# Substitutions in a minibinder against a Streptomyces ATP-binding protein

The target is an ATP-binding protein from Streptomyces.

Target sequence: MATGTPMNDGADRRDAGDLEARFEGAPQDVTAARLLTDRYLDALERLAAPSEPDRRDDVLLVVTELTGNAVQYAPGPFSLRLRRTFDGVHVVVRDGNPHPPTPRPWSPADNTGSVGWHLVNALATQVSVLTGPEGKDVHVFLPW

Starting binder: MKFKLNPKAAAAIYPAEGYPDDYFEMEFSSPTSKRTARKILAALGGLEVVERSEDGVSFLIKEI

Modelled complex:
Amino acid sequence: MATGTPMNDGADRRDAGDLEARFEGAPQDVTAARLLTDRYLDALERLAAPSEPDRRDDVLLVVTELTGNAVQYAPGPFSLRLRRTFDGVHVVVRDGNPHPPTPRPWSPADNTGSVGWHLVNALATQVSVLTGPEGKDVHVFLPW
Amino acid sequence: MKFKLNPKAAAAIYPAEGYPDDYFEMEFSSPTSKRTARKILAALGGLEVVERSEDGVSFLIKEI
């Protein structure tokens, strides 16, 4: 079923593979990033069905966590990139804070509530943090 | 402003009101399957899903 115009004519590799978006760093940007990701995943599902329905939920949760971390711990702009990989989805969040995340064991005695980085590690096939003097790129690879 | 739009986390775990001390509530920023919740709980260790809410954003969990 057509949506008005041809969707992908095969000549434009940019249509299928990548999303890139820049945000000002406001708290509302976490929701905006999730909505953009939702649209990206709609397009991805038309090209390649996920291996399980939960794959979509996993990507959305990871994007929410990574962008939430950027808003909370890296004042100023951040960017989100999504791309299809051979076996899944690659998520990158770049922010201006050069300090890498410091995971803490979750404990009920803590009463902090956060599962944060544990969620990312539980869902991802690989997590890499690349830091430099101007900030960091957090790379997460998820199955699809 | 909605309580479920916490920009700090995709999920959080809190003591479950009205339950024994070994029960908790896990909340997600969006509807989540039991399978995904179990993957996260396995990474934390020593926790199991007791019940999932109808809208899929809240889970009752218990220490094993």

All structures and binding effects described here come from computation rather than measurement.

Candidate 1. Compared with the starting binder, does the version with Lys8Arg and Pro31Asn bind better?

Prediction: No, binding is on a par. In a binder loop, Lys8 lies against target Gln72, whereas Arg8 meets target Pro27 and Val30, apparently an even trade. Loop position 31 only grazes target Asp57 with either side chain. The starting binder remains the working design.

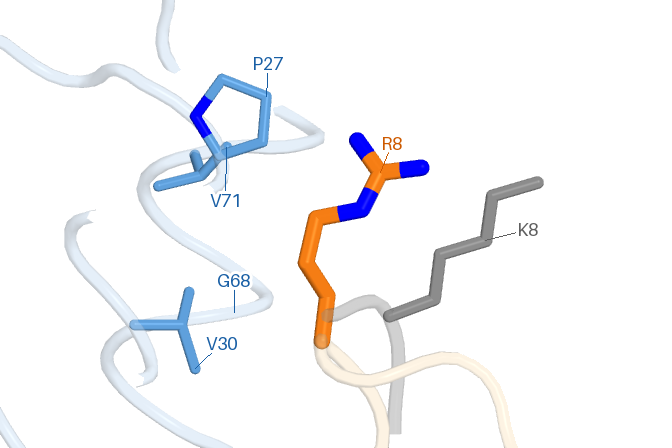
Lys8Arg near target Pro27, Val30 and Val71, with the old binder laid onto the new pose, the old side chain gray, the new one orange and target residues blue. The close-ups each come from a single predicted structure, whose polar contacts are dashed; the description keeps to bonds found in a majority of the models.

Candidate 2. If we make Ala43Gln and Leu44Met, do we lose affinity?

Prediction: No, modelled affinity is kept. Both sit in the binder's helix. Gln43 reaches beyond target Ala122 to His118 and Asn121, and Met44 adds target Val115 to Trp106 and His118. Meanwhile, binder Lys39 loses its salt bridge to target Asp58. The wider contact brings no net gain, and neither substitution is kept.

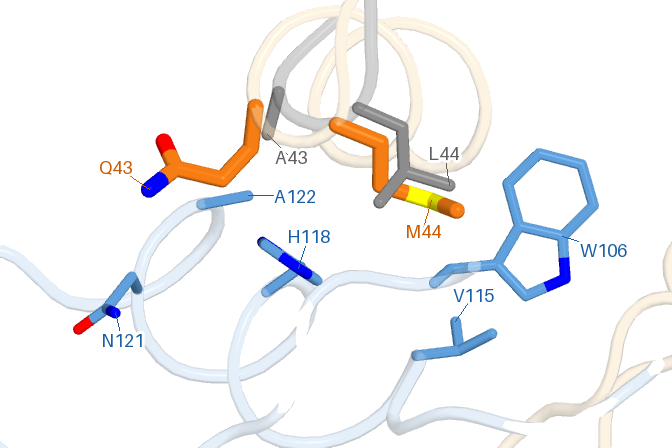
Ala43Gln and Leu44Met beside target Trp106, Val115, His118, Asn121 and Ala122.

Candidate 3. How do Phe28Trp and Ile40Trp alter the interaction with the target?

Prediction: The interaction is greatly diminished. In the working design, strand residue Phe28 rests on target Leu61, and helix residue Ile40 on target Leu119 and Leu123. With both tryptophans, the binder cannot be placed reliably. One or both rings may be too bulky for this leucine patch, and the pair is dropped.

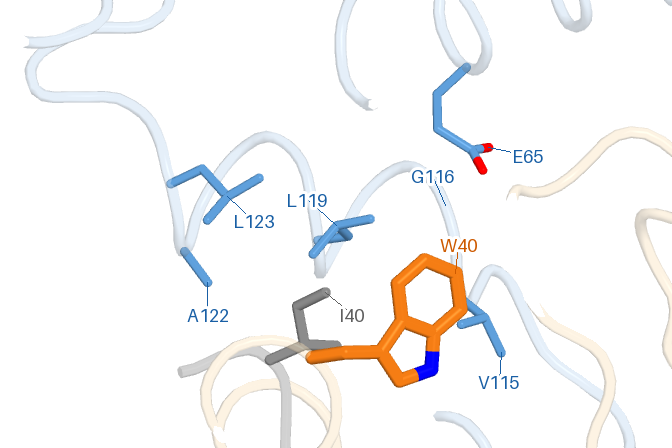
Ile40Trp among target Val115, Leu119, Ala122 and Leu123.

Candidate 4. Is this binder improved by Lys8Met and Tyr14Phe?

Prediction: It appears so. Met8 keeps lysine's contact with target Gln72 and adds Pro27, Val30 and Val71, a nonpolar patch that plausibly suits an uncharged, flexible chain. On the binder's first strand, Phe14 gives up tyrosine's contact with target Gly113. The contacts point to Met8, though neither substitution is tested alone. Both enter the working design.

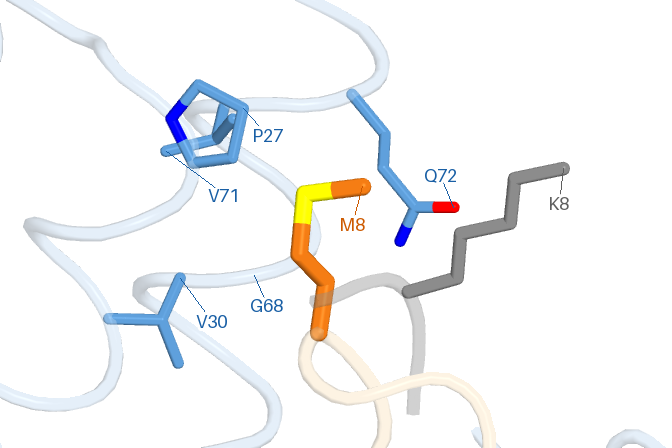
Lys8Met with target Pro27, Val30, Val71 and Gln72.

Candidate 5. Would Ala10Ile and Ala12Arg make the binder better?

Prediction: Probably not; it looks far worse. The binder's loop residue Ala10 nestles against target Leu61, Thr64 and Glu65, its backbone hydrogen-bonded to Glu65, while strand residue Ala12 just brushes target Val115. No dependable bound structure emerges for the candidate, which is discarded. Crowding at position 10 is a reasonable guess, but Arg12 may contribute.

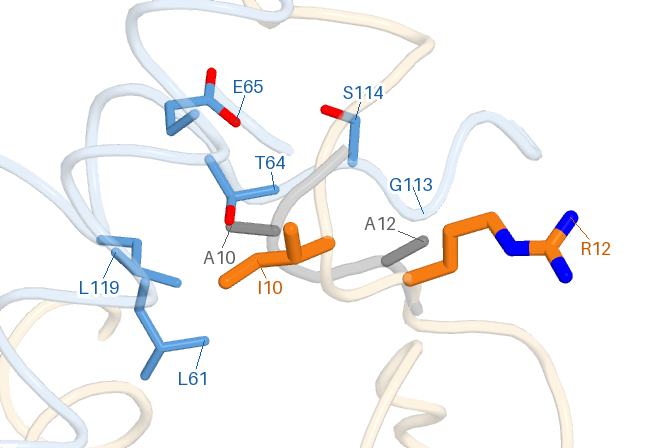
Ala10Ile and Ala12Arg near target Leu61, Thr64, Glu65 and Gly113.

Candidate 6. What's the binding verdict on Lys39Ala and Ala43Leu?

Prediction: Unfavorable, with weaker binding expected. Shortening Lys39 in the binder's helix removes its salt bridge to target Asp58 and its packing on Leu123. Binder Arg35 also loses its bridge to target Glu52 and approaches the like-charged target Arg55. Leu43 gains contact with target His118, Asn121 and Ala122, but the combined losses seem to outweigh this. The working design stands.

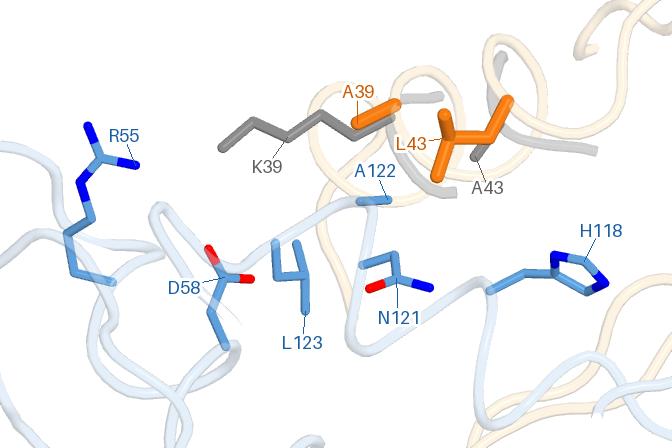
Lys39Ala and Ala43Leu facing target Arg55, Asp58, His118, Ala122 and Leu123.

Candidate 7. Does the version with Met8Ser and Ala11Met bind better than the working design?

Prediction: No, computed binding declines. Met8 covers target Pro27, Val30, Val71 and Gln72, a surface that the short serine hardly reaches. On the binder's first strand, Met11 settles against target Val115 and Leu119, which alanine only skims. Lost packing at position 8 is the likelier cause, and neither substitution is carried forward.

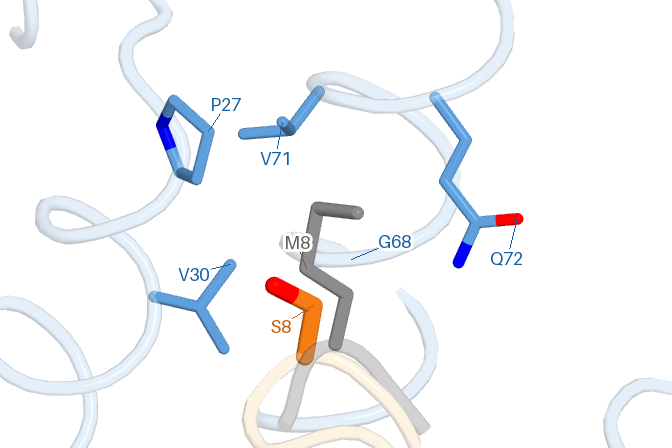
Met8Ser beside target Pro27, Val30, Val71 and Gln72.

Candidate 8. If we make Ala9Arg and Leu44Ile, do we lose affinity?

Prediction: No, we are expected to gain it. Where the binder's loop residue Ala9 makes little contact, Arg9 forms a salt bridge with target Glu65 and hydrogen bonds to Asn69 and Gln72. In the binder's helix, Ile44 keeps target His118 and adds Trp106. Either the charge pairing or the nonpolar packing could explain the gain, which comes although binder Lys39 loses its bridge to target Asp58. Both substitutions join the working design.

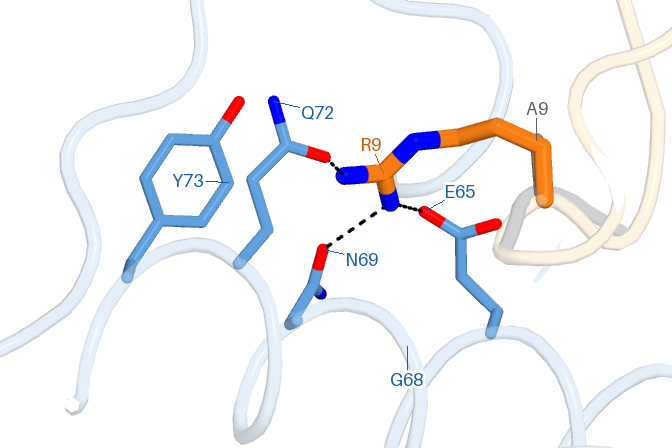
Ala9Arg with target Glu65, Asn69 and Gln72.

Candidate 9. How do Thr32Ile and Lys39Phe alter the interaction?

Prediction: They leave its modelled strength about the same. Phe39 removes a positive charge near target Arg55 and shifts its packing from target Leu123 to Ala122. Any benefit may be offset as binder Ser33 loses its hydrogen bond to target Asp54. The binder's loop position 32 stays at the fringe of target Leu61. Neither substitution is adopted.

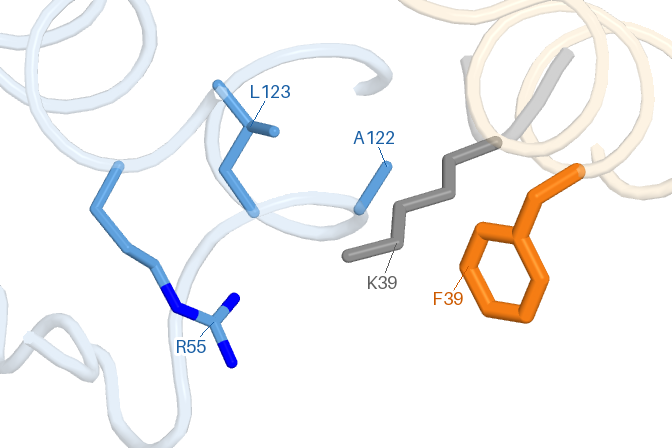
Lys39Phe near target Arg55, Ala122 and Leu123.

Candidate 10. Is this binder improved by Phe24Met and Thr36Asn?

Prediction: It appears not; computed binding worsens. On the binder's second strand, Phe24 touches target Trp106 and Pro108, but Met24 retains only Trp106. In the binder's helix, Asn36 preserves threonine's hydrogen bonds to target Asp54 and Asp58 and its contact with Leu123. This suggests that the flat aromatic ring against proline matters, although Asn36 cannot be cleared. The working design is unchanged.

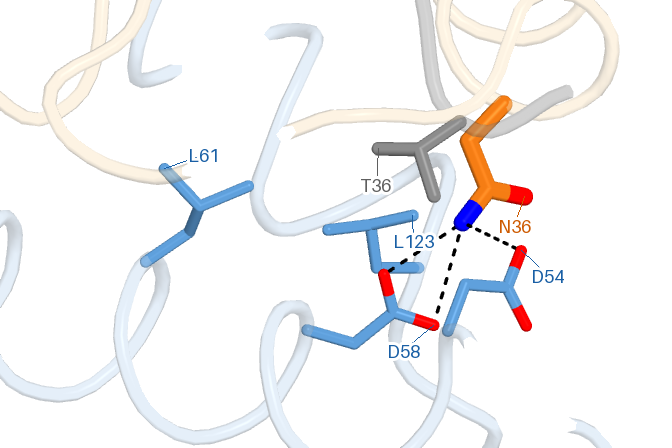
Thr36Asn among target Asp54, Asp58, Leu61 and Leu123.

Candidate 11. Would Phe28Asp and Ala43Met make the binder better?

Prediction: Probably not; it looks much worse. Binder Phe28 lies on target Leu61, while binder Ala43 scarcely meets target His118 and Ala122. The candidate has no trustworthy placement, so its contacts are unknown. A carboxylate facing leucine, on a target helix rich in acidic residues, is the more plausible problem, since position 43 accepts glutamine in candidate 2. Both substitutions are set aside.

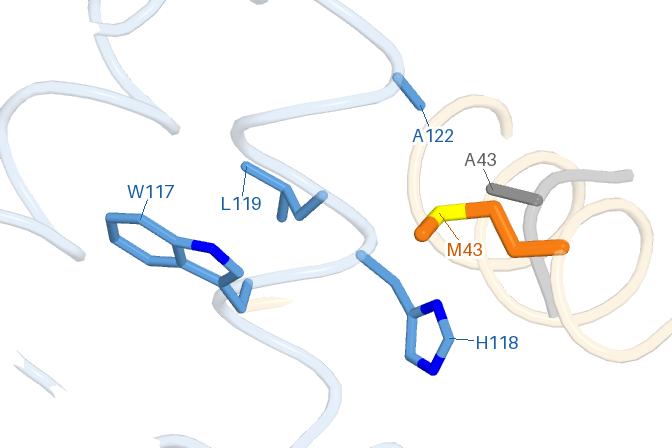
Ala43Met near target His118, Leu119 and Ala122, with the candidate laid onto the earlier design's pose.

Candidate 12. What's the binding verdict on Ile40Leu and Glu63Leu?

Prediction: Indifferent, with no real change expected. Binder Leu40 keeps isoleucine's contact with target Leu119 and adds Val115 and His118, so a similarly sized aliphatic residue seems to fit. On the binder's fourth strand, position 63 leans on target Pro108 whether charged or not. The working design keeps Ile40 and Glu63.

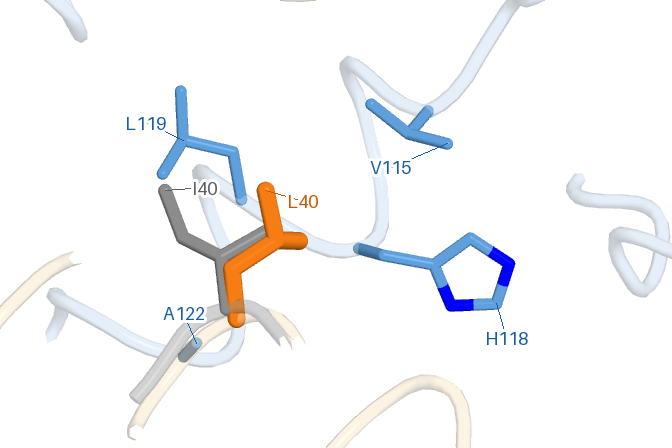
Ile40Leu beside target Val115, His118, Leu119 and Ala122.

Candidate 13. Compared with the working design, do Arg9Glu and Arg35Val improve binding?

Prediction: No, modelled binding declines. Glu9 loses arginine's salt bridge to target Glu65 and hydrogen bonds to Asn69 and Gln72, and puts a negative charge near that glutamate. In the binder's helix, Val35 gives up a salt bridge to target Asp54 and packing on Glu52. Both substitutions remove positive charge opposite acidic residues, so either could be responsible. Neither is kept.

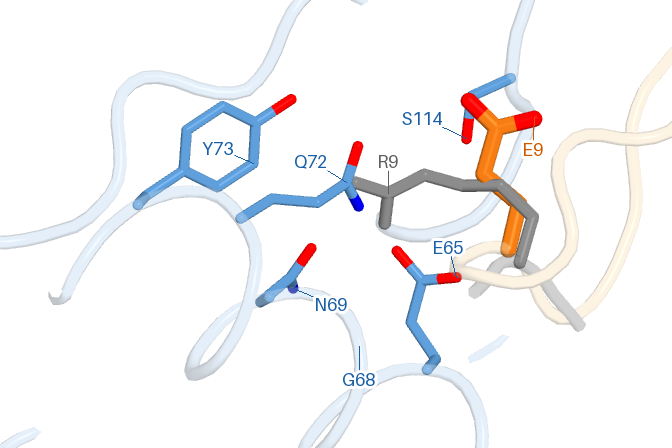
Arg9Glu with target Glu65, Asn69, Gln72 and Ser114.

Candidate 14. If we make Ala10Val and Arg35Lys, do we lose affinity?

Prediction: Yes, computed affinity falls sharply. Val10 retains alanine's packing partners and adds target Leu119, but loses the backbone hydrogen bond to target Glu65. Lys35 stays positive, bridging to target Glu52 instead of Asp54, and binder Phe28 comes off target Leu61. Together with candidate 5, this suggests that a branched side chain at position 10 disturbs a close fit, though neither candidate isolates it. The pair is discarded.

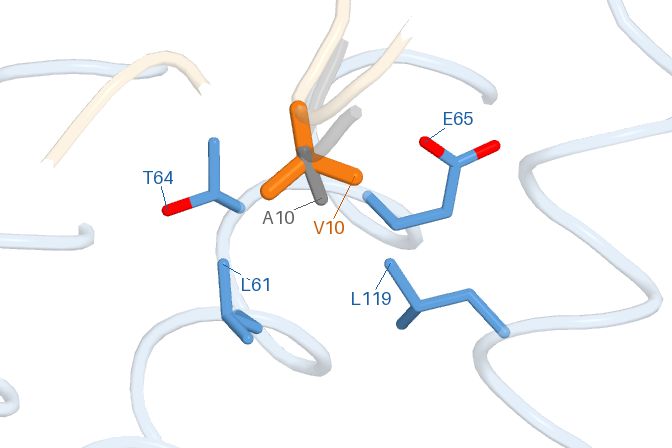
Ala10Val among target Leu61, Thr64, Glu65 and Leu119.

Candidate 15. How do Met8Asn and Ser30Ile alter the interaction?

Prediction: The modelled interaction is enhanced. Asn8 gives up methionine's contact with target Val71 but still touches target Val30 and hydrogen-bonds to the backbone of target Pro27. In another binder loop, Ser30 hardly reaches target Leu61, whereas Ile30 lies across target Asp57, Leu60 and Leu61. The hydrogen bond and the covered leucines may both help, and both substitutions pass into the working design.

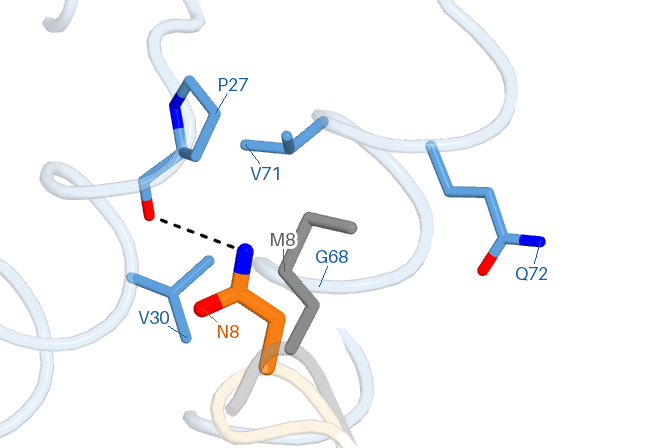
Met8Asn near target Pro27, Val30 and Val71.

Candidate 16. Is this binder improved by Phe3Tyr and Pro15Ser?

Prediction: It appears not; little changes. The binder's loop position 3 only brushes target Asn111 with either ring. On the first strand, Ser15 turns proline's glancing contact with Asn111 into a hydrogen bond. Such a bond may add little if it merely replaces one to water. The working design stays as it is.

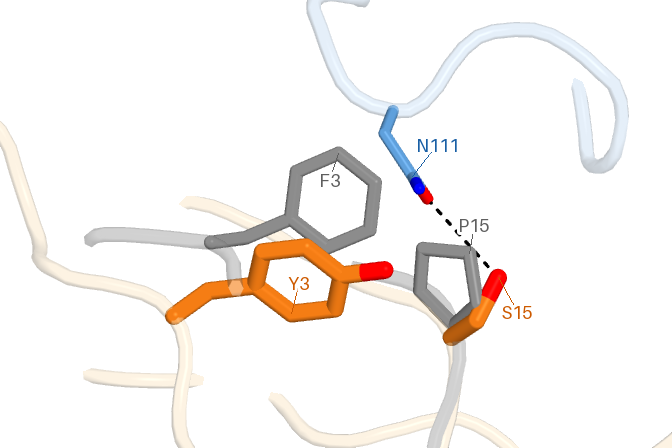
Phe3Tyr and Pro15Ser beside target Asn111.

Candidate 17. Would Asn8Ser and Arg9Ala make the binder better?

Prediction: Probably not; it looks far worse. In the working design, Asn8 engages target Pro27 and Val30, while Arg9 bridges to target Glu65 and hydrogen-bonds to Asn69 and the Gly68 backbone. With both shortened, no convincing bound arrangement is found, perhaps because this loop loses too much of its grip. Neither substitution is retained.

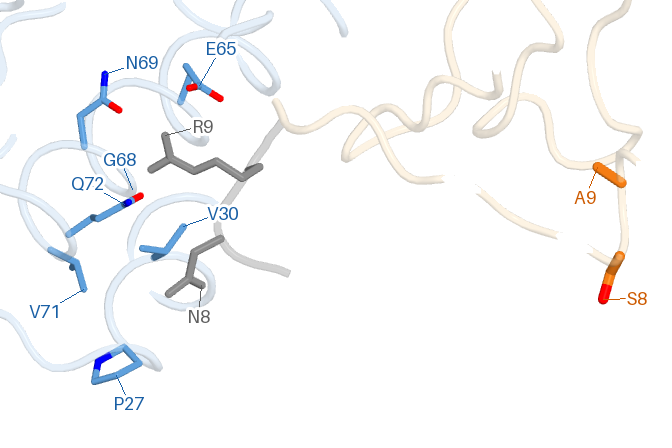
Asn8Ser and Arg9Ala near target Pro27, Val30, Glu65 and Asn69, with the candidate laid onto the earlier design's pose.

Candidate 18. What's the binding verdict on Arg9Ala and Glu27Gln?

Prediction: Indifferent, with computed binding about level. Ala9 forfeits arginine's bonds to target Glu65, Gly68 and Asn69. The binder's strand position 27 has no lasting target contact in either form, and binder Thr36 gains a hydrogen bond to target Asp54. Arg9 thus seems dispensable here despite its bonds, which suggests that the loss in candidate 17 comes from Asn8Ser, alone or combined with Arg9Ala. The working design stands.

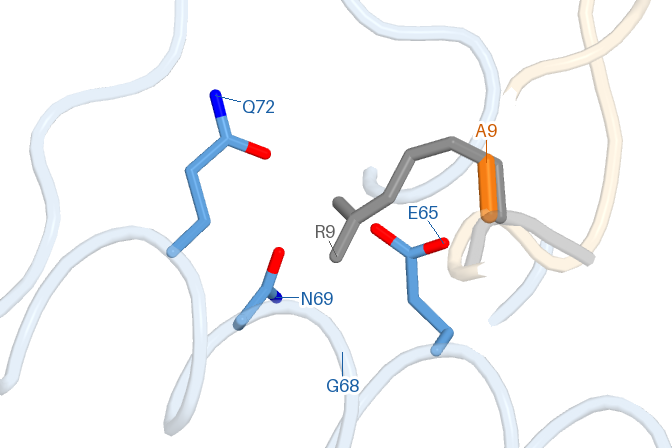
Arg9Ala with target Glu65, Gly68, Asn69 and Gln72.

The best design overall is candidate 15, which carries Lys8Asn, Ala9Arg, Tyr14Phe, Ser30Ile and Leu44Ile. It is predicted to bind far better than the starting binder, and its interface is modelled with confidence.

Final binder: MKFKLNPNRAAAIFPAEGYPDDYFEMEFSIPTSKRTARKILAAIGGLEVVERSEDGVSFLIKEI

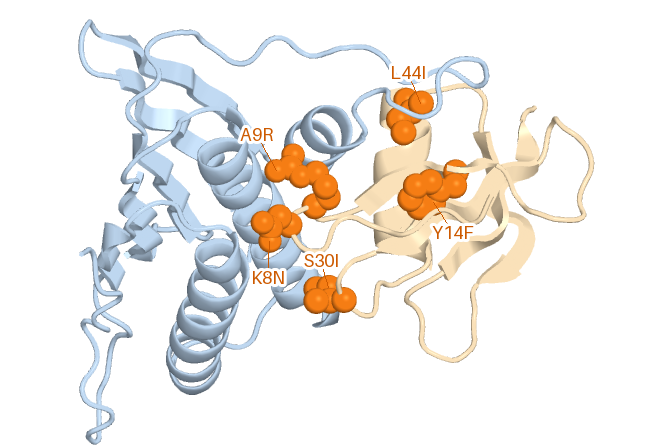
The whole final complex, with the target pale blue, the binder pale orange and side chains that differ from the start as orange spheres.

What does this target want from a binder? Because the substitutions come in pairs, preferences at single positions are inferences. In the binder loop that meets target Pro27, Val30 and Glu65, the predictions favor asparagine or methionine at position 8, able to hydrogen-bond or pack there. They also favor a small alanine at position 10, with its backbone bonded to target Glu65. Arginine at position 9 complements that glutamate, although alanine can serve.

Elsewhere, the predictions favor nonpolar side chains of fitting size: binder Phe28 and Ile30 over target Leu61, isoleucine or leucine at position 40 against target Leu119, and binder Phe24 and Ile44 around target Trp106. Opposite the target's acidic Asp54 and Asp58, they favor keeping the binder's hydrogen-bonding Ser33 and Thr36 and its positive Arg35.

The largest predicted losses accompany branched residues at binder position 10, tryptophans at 28 and 40, aspartate at 28, and shortening 8 and 9 together. Candidates that pair glutamate at 9 with valine at 35, remove the ring at 24 or trim 39 to alanine also fare worse. Extra contacts at positions 15 and 43 bring no predicted gain in the combinations tried.